User: The target is a bacterial UPF0033 domain-containing protein, or possibly just one domain of it.

Target sequence: MALKDQTPTETLDVLGRVCPYPLVLTKKQLEKMASGSILKILCDAPASAEDSIPRFAEKQGYEFESVKLEDKGYWELYIKKS

Starting minibinder, 71 residues: SDREIRRWIKEMFDDMGSNGRAYMRRIKRRLRRARSRRERRRIARRAVEILFPGKASDAVVSVFLRWIEAQ

Predicted starting complex, target first:
């Protein structure tokens, strides 16, 4: 089942935030979460949503899914902490 | 230890990708404009507080200053 179809454990709203805050806040939130938890992130910074956050998830070995909401101008990012 | 702190710093900037290089350039520019050791340390402390919330000890700030200046 895709991450976007599962109920997230936590949602992090970083809309309006710019480097380095989207990544810093993502790392901080994940530190508090248990293995197996799903973090949903709302992000409208392109470099964070399309590069730094996905790269961080990949580096950690976490599952990652991105949904770009073109009509709303932001991304919903999903990270499952392993 | 200083080695562990340097690792945290490098990993954070690497994780930011191209944004990390741009952010580093902004910090280095502020440091070049600083007119005293105190001002340079204040700039470094602010950067550490932003990048590593809750970890801005004197030790971490000192390592950060030395690390960023070597880049």
């Amino acid at each position: 089942m895709a991450l976007k179809d599962q109920t997230p454990t936590e949602t992090l709203d970083v809309l309006g935030r710019v480097c380095p805050y989207p990544l810093v806040l993502t790392k901080k939130q994940l530190e508090k979460m248990a293995s197996g938890s799903i973090l949903k992130i709302l992000c409208d910074a392109p470099a964070s949503a399309e590069d730094s956050i996905p790269r961080f998830a990949e580096k950690q070995g976490y599952e990652f899914e991105s949904v770009k909401l073109e009509d709303k101008g932001y991304w919903e990012l999903y990270i499952k902490k392993s | 230890s200083d080695r562990e702190i340097r690792r945290w710093i490098k990993e954070m900037f690497d994780d930011m990708g191209s944004n990390g290089r741009a952010y580093m350039r902004r910090i280095k520019r502020r440091l070049r404009r600083a007119r005293s050791r105190r001002e340079r340390r204040r700039i470094a402390r602010r950067a550490v507080e932003i990048l590593f919330p809750g970890k801005a000890s004197d030790a971490v700030v000192s390592v950060f200053l030395r690390w960023i200046e070597a880049q």

What is the site like?

Advisor: It is mostly helical, with target C19 and P20 in a loop. They join Y21, L23, V24, A47 and F56 in offering largely nonpolar surface, while K27, K28, E31, D51, S52, R55 and K59 supply charged and polar groups. All structures and effects on binding here are computed predictions, not measurements.

User: The first trial makes binder changes K10→R, M12→F and N19→Q. M12 rests against target V24 and K27, N19 meets target C19, and K10 has no steady partner. What happens?

Advisor: It scores below the parent, meaning the best design so far. F12 adds target L23 and Q19 adds A47, but binder I50 loses target P20. The rigid ring may shift the fit, though no change is isolated.

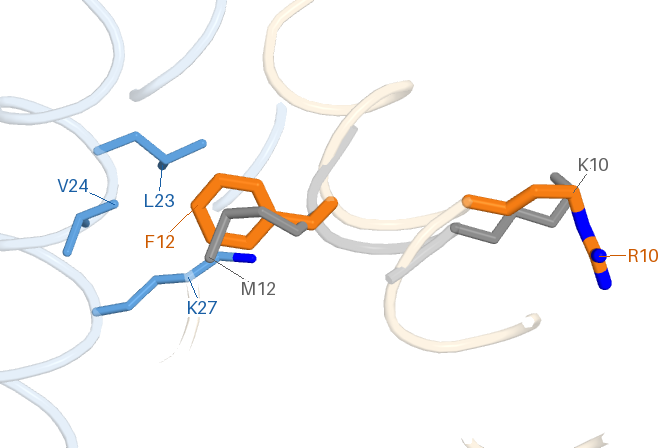
M12→F and K10→R with target L23, V24 and K27, showing old side chains in gray, new ones in orange and target residues in blue. Dashes in these pictures mark polar contacts in a single prediction; the text follows the consensus of the predictions, so the two can differ.

User: What about Y23→M? This tyrosine in binder helix 2 lies against target P20.

Advisor: It scores about level with the parent, which stays. M23 only grazes P20, and binder K55 gains a salt bridge to target E31. The ring seems dispensable, unless that bridge offsets its loss.

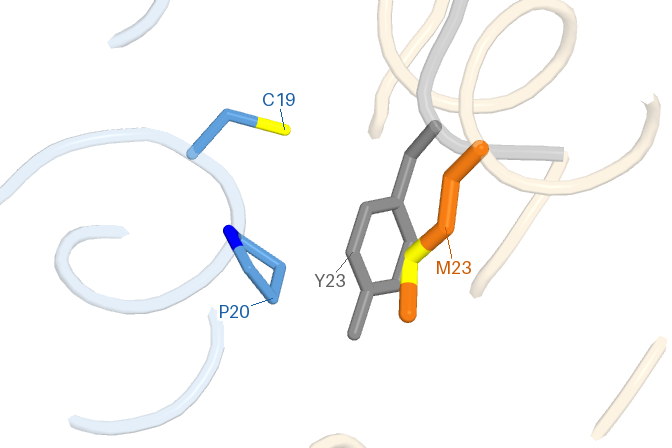
Y23→M beside target C19 and P20.

User: And M16→D, Y23→L and I50→F? All three old residues touch target P20, and I50 also touches Y21.

Advisor: The variant scores far below the parent and has no reliable placement on the target. Burying a charge beside proline could be costly, as could the larger ring at 50.

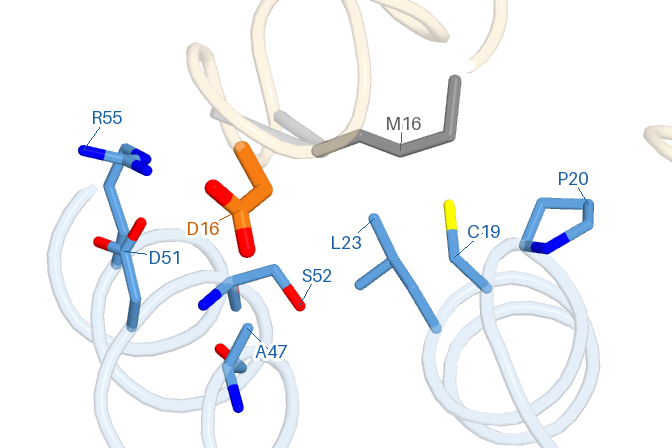
M16→D overlaid on the parent's pose, near target C19, P20 and D51.

User: Next come M12→W, D15→G and M16→W in helix 1. The methionines cover target V24, K27 and P20, while D15 forms salt bridges with target K27 and K59.

Advisor: This scores far below the parent, leaving the binding mode uncertain. The tryptophans may crowd the interface, and glycine both removes the charge and tends to weaken helices.

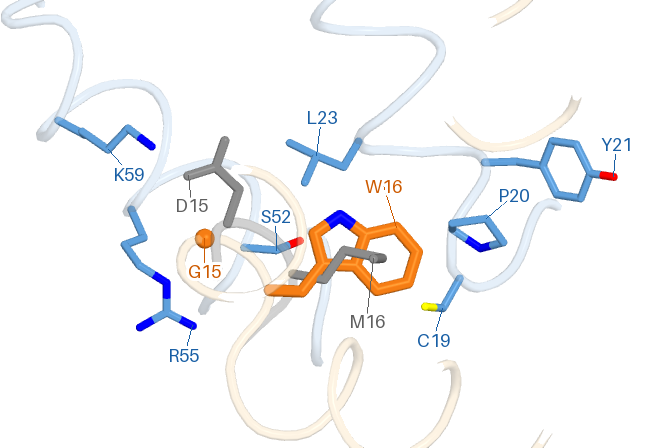
M16→W and D15→G overlaid on the parent's pose, with target P20, L23, R55 and K59.

User: How about E11→H, M12→Y and D14→H? M12 contacts target V24 and K27, while E11 and D14 just brush target K59 and R55, respectively.

Advisor: Together they score far below the parent, and no dependable complex emerges. Tyrosine may fit poorly at 12, and losing two acids may reduce attraction to the target's basic residues.

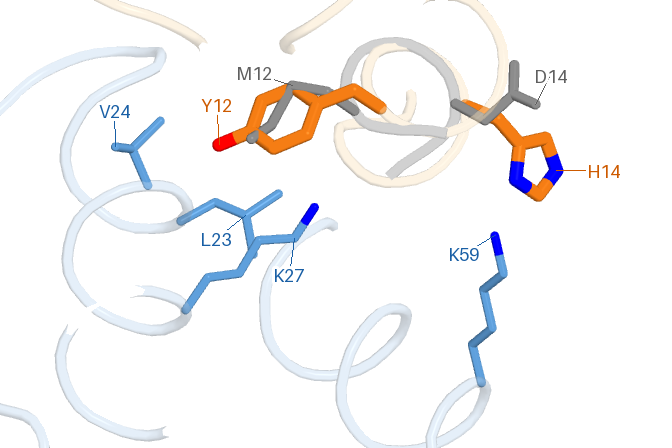
M12→Y and D14→H with target L23, V24, K27 and K59.

User: What does N19→Q do alone? The asparagine, in helix 2, touches target C19.

Advisor: It scores above the parent and is carried forward. Q19 keeps C19 and also reaches target A47, probably thanks to its extra methylene. That suggests the first trial suffered from its other changes, more likely M12→F at the interface.

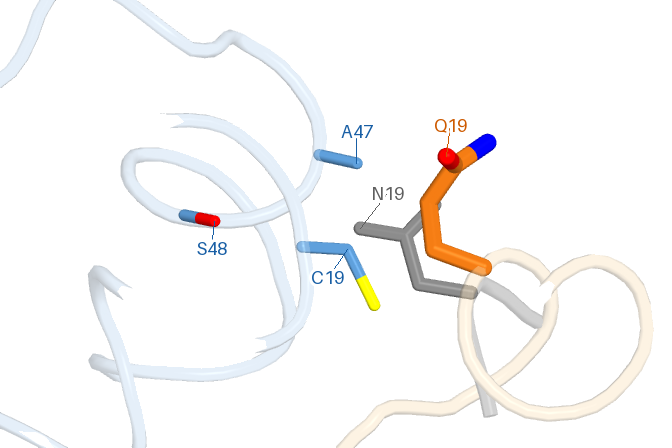
N19→Q beside target C19, A47 and S48.

User: On that parent, what about D14→A, I50→L and L51→E? D14 skims target R55, while I50 and L51 in helix 3 meet target Y21 and P20, respectively.

Advisor: The result scores far below the parent, without a trustworthy pose. A carboxylate replacing leucine against the nonpolar proline is a plausible cause, but the other changes may contribute.

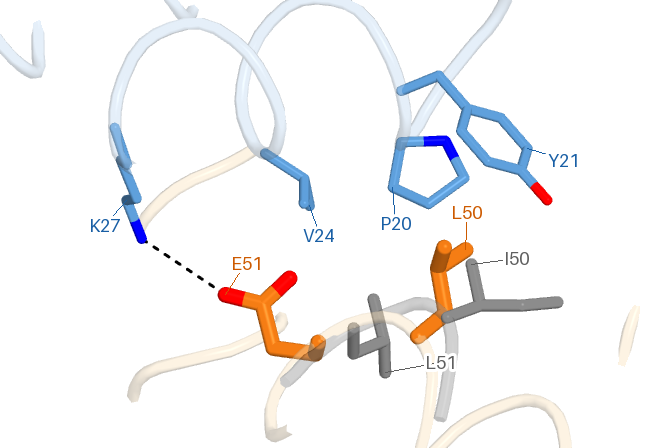
I50→L and L51→E with target P20, Y21, V24 and K27.

User: And Q19→I, Y23→M and P53→Y? Q19 touches target C19 and A47, Y23 touches P20, and the binder's loop residue P53 sits against V24.

Advisor: They score far below the parent, and the new contacts cannot be assigned. Y23→M makes little difference alone, so suspicion falls on the branched isoleucine or on losing the proline that stiffens the loop.

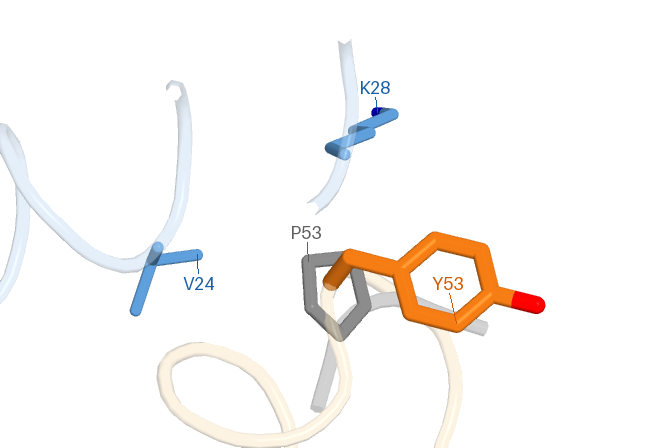
P53→Y overlaid on the parent's pose, near target V24 and K28.

User: What follows from M12→Q, Q19→D and E49→R? M12 lies against target V24 and K27, Q19 against C19 and A47, and E49 has no lasting contact.

Advisor: This variant scores far below the parent. Q12 hydrogen-bonds to target K27, D19 keeps that position's contacts and bonds to target S48, and binder R26 bonds to the backbone of target C19. However, binder positions 12 and 53 lose V24, and M16 loses a contact it has with C19 in the parent. The added hydrogen bonds apparently cannot repay the lost nonpolar packing.

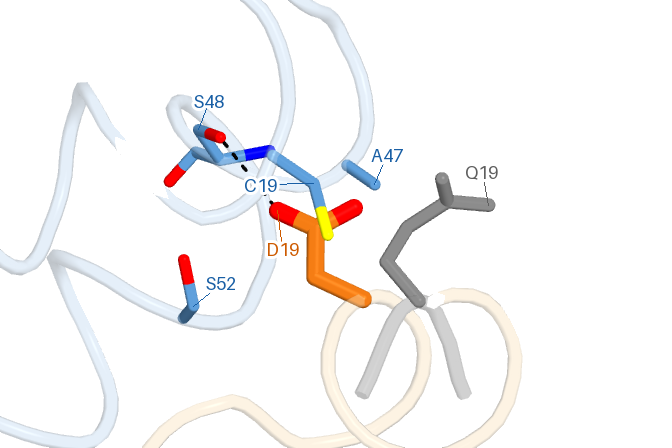
Q19→D with target C19, A47, S48 and S52.

User: What about R30→D, in helix 2, where arginine makes no consistent target contact?

Advisor: It scores about the same as the parent and is not kept. D30 also has no steady partner, which probably explains why reversing the charge matters so little.

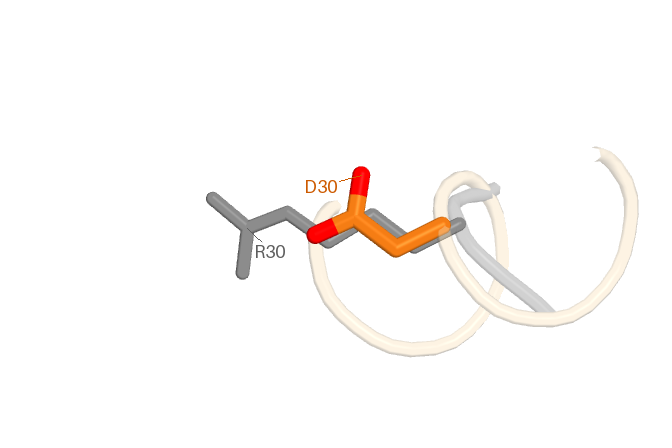
R30→D, with no target residue close enough to draw.

User: Next are E11→D, Y23→M and W67→Y. E11 brushes target K59, Y23 rests on P20, and W67 in helix 4 has no regular target contact.

Advisor: The combination scores above the parent, and all three changes carry forward. D11 lightly touches target K27 and K59, M23 grazes P20, Y67 finds no steady partner, and binder M16 loses target C19. These contacts do not explain the gain, and no single change can take the credit.

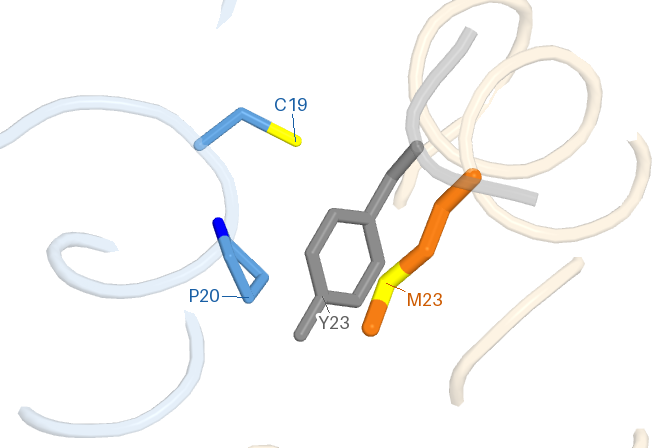
Y23→M near target C19 and P20.

User: How do D15→Y, Q19→L and L51→I fare? D15 now touches target K27 and F56, bridges to K27 and K59, and has a backbone hydrogen bond with R55. Q19 meets target C19 and A47, and L51 meets P20.

Advisor: They score below the parent. Y15 contacts target L23, F56 and K59, keeps the backbone bond and adds a hydrogen bond to Q60, but the salt bridges vanish. L19 retains C19 and A47, while I51 leaves P20 and only skims V24. Binder M12, M16 and M23 gain contacts, yet losing the bridges or the leucine's fit may outweigh them.

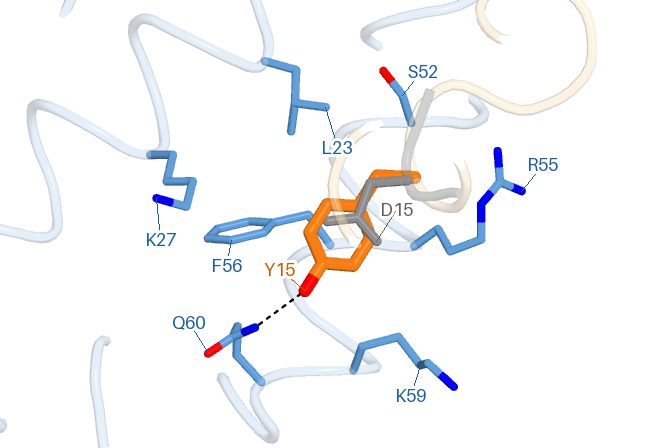
D15→Y among target L23, K27, R55, F56, K59 and Q60.

User: And D14→Y alone? This helix 1 aspartate makes glancing contact with target R55.

Advisor: It scores below the parent. Y14 settles against target K59, and binder D15 loses its backbone hydrogen bond with R55. The ring may disturb its neighbor, and removing an acid near basic residues may also hurt.

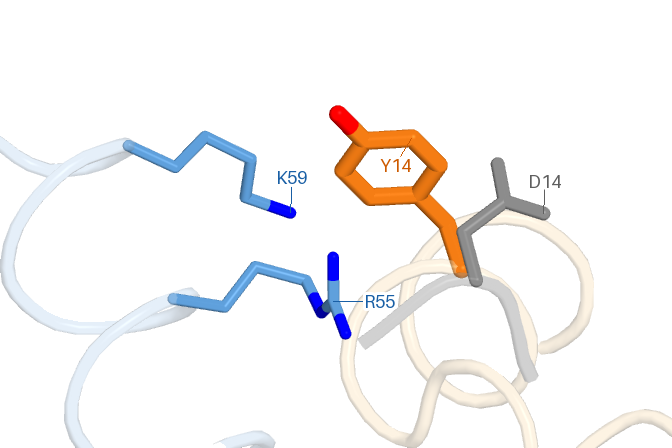
D14→Y beside target R55 and K59.

User: What about L51→R, replacing the helix 3 leucine that lies on target P20?

Advisor: Arginine scores far below the parent, with no convincing docked arrangement. A long, charged side chain probably cannot reproduce leucine's compact nonpolar fit against proline.

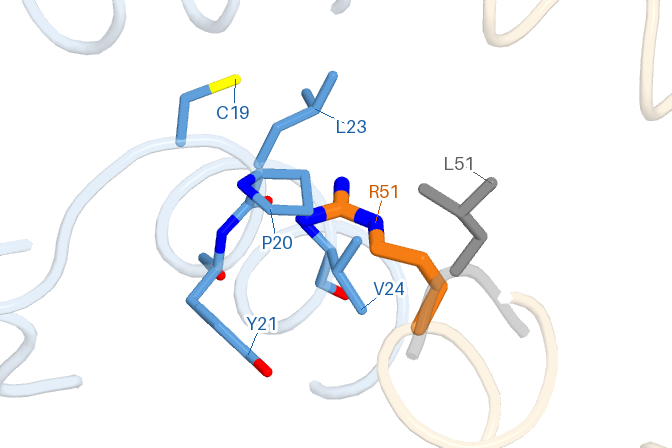
L51→R overlaid on the parent's pose, near target P20, Y21 and V24.

User: And K55→Y? This binder loop lysine only just reaches target E31.

Advisor: The change scores below the parent. Y55 hydrogen-bonds to E31, and binder M12 adds target L23. Even loose attraction between opposite charges may be worth more here than that hydrogen bond, though the contacts leave the cause unclear.

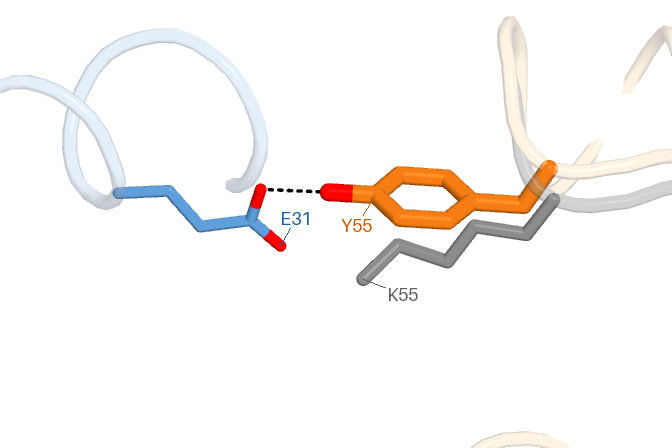
K55→Y beside target E31.

User: What does L51→M do, again replacing the leucine against target P20?

Advisor: It scores far below the parent. M51 loses P20 and merely brushes target V24. Since methionine is also nonpolar, the position appears to need leucine's branched shape as well as its hydrophobicity.

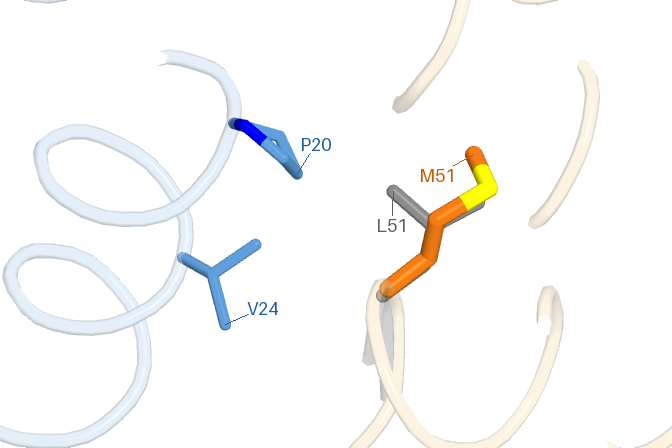
L51→M with target P20 and V24.

User: How about M12→Q by itself, where the helix 1 methionine covers target V24 and K27?

Advisor: Glutamine scores far below the parent, and the binder's placement becomes unreliable. The side chains are similar in length, so the likely problem is a polar amide against valine and the hydrocarbon stem of lysine.

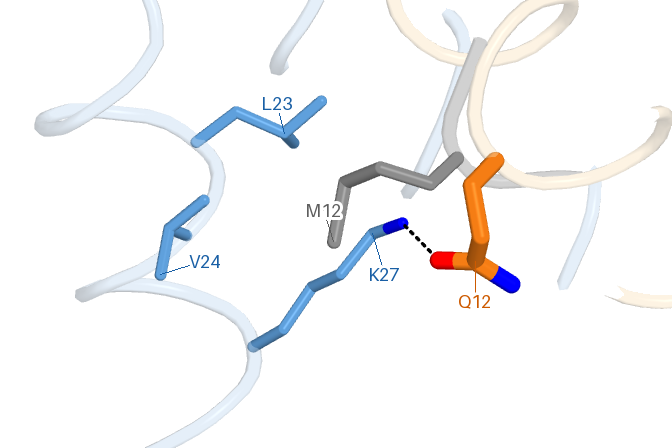
M12→Q with target L23, V24 and K27.

User: What if M12→Q, L51→M and Y67→W come together? M12 contacts target V24 and K27, L51 contacts P20, and Y67 has no stable partner.

Advisor: The trio scores far below the parent and yields no credible pose. The first two changes are each damaging alone, and restoring tryptophan away from the interface evidently does not rescue them.

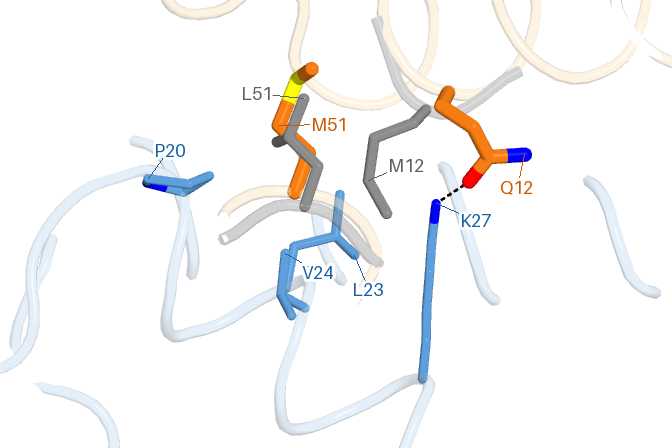
M12→Q and L51→M with target P20, L23, V24 and K27.

User: And D11→I, Q19→H and P53→D? D11 grazes target K27 and K59, Q19 meets C19 and A47, and P53 rests on V24 and K28.

Advisor: This scores far below the parent, with the complex too uncertain to read. Aspartate may lack both proline's rigidity and its fit against V24, but the three effects cannot be separated.

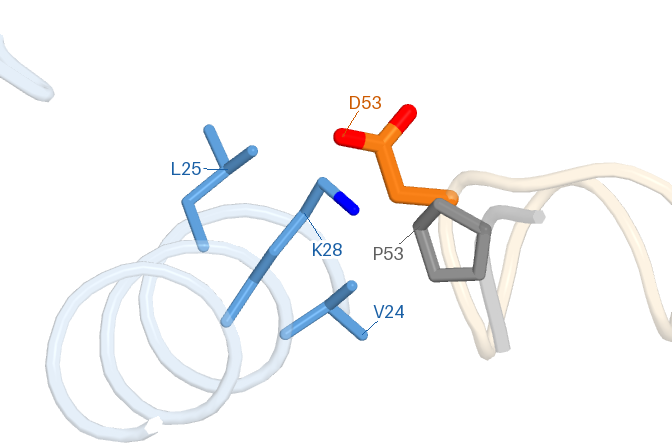
P53→D overlaid on the parent's pose, near target V24, L25 and K28.

User: Which design is best overall?

Advisor: The one carrying E11→D, N19→Q, Y23→M and W67→Y. It scores far above the start, and its interface is predicted with confidence.

Its sequence: SDREIRRWIKDMFDDMGSQGRAMMRRIKRRLRRARSRRERRRIARRAVEILFPGKASDAVVSVFLRYIEAQ

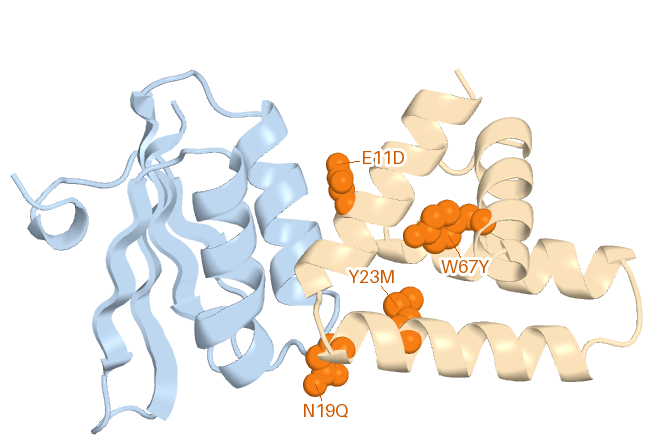
The whole final complex, with the target pale blue, the binder pale orange and side chains that differ from the start as orange spheres.

User: So what does this target want from a binder?

Advisor: The predictions favor closely fitted nonpolar side chains over target P20, Y21 and V24. The clearest cases are binder M12, against V24 and K27, and L51, against P20, where even methionine is a poor substitute. Binder M16, I50 and P53 complete that surface, although they are only changed in combinations.

At binder position 19, glutamine is favored over asparagine and spans target C19 and A47. An acid at 15 pairs with target K27 and K59 and looks worth keeping, though its effect is never isolated. Position 23 tolerates methionine, and position 30 tolerates a reversed charge.

The predictions disfavor a polar side chain at 12, a charged or reshaped one at 51, and tyrosine at binder 14 or 55. Aromatic rings at 12 are suspect too, since every combination containing one scores below its parent. Above all, they argue against trading fitted nonpolar contacts for extra hydrogen bonds.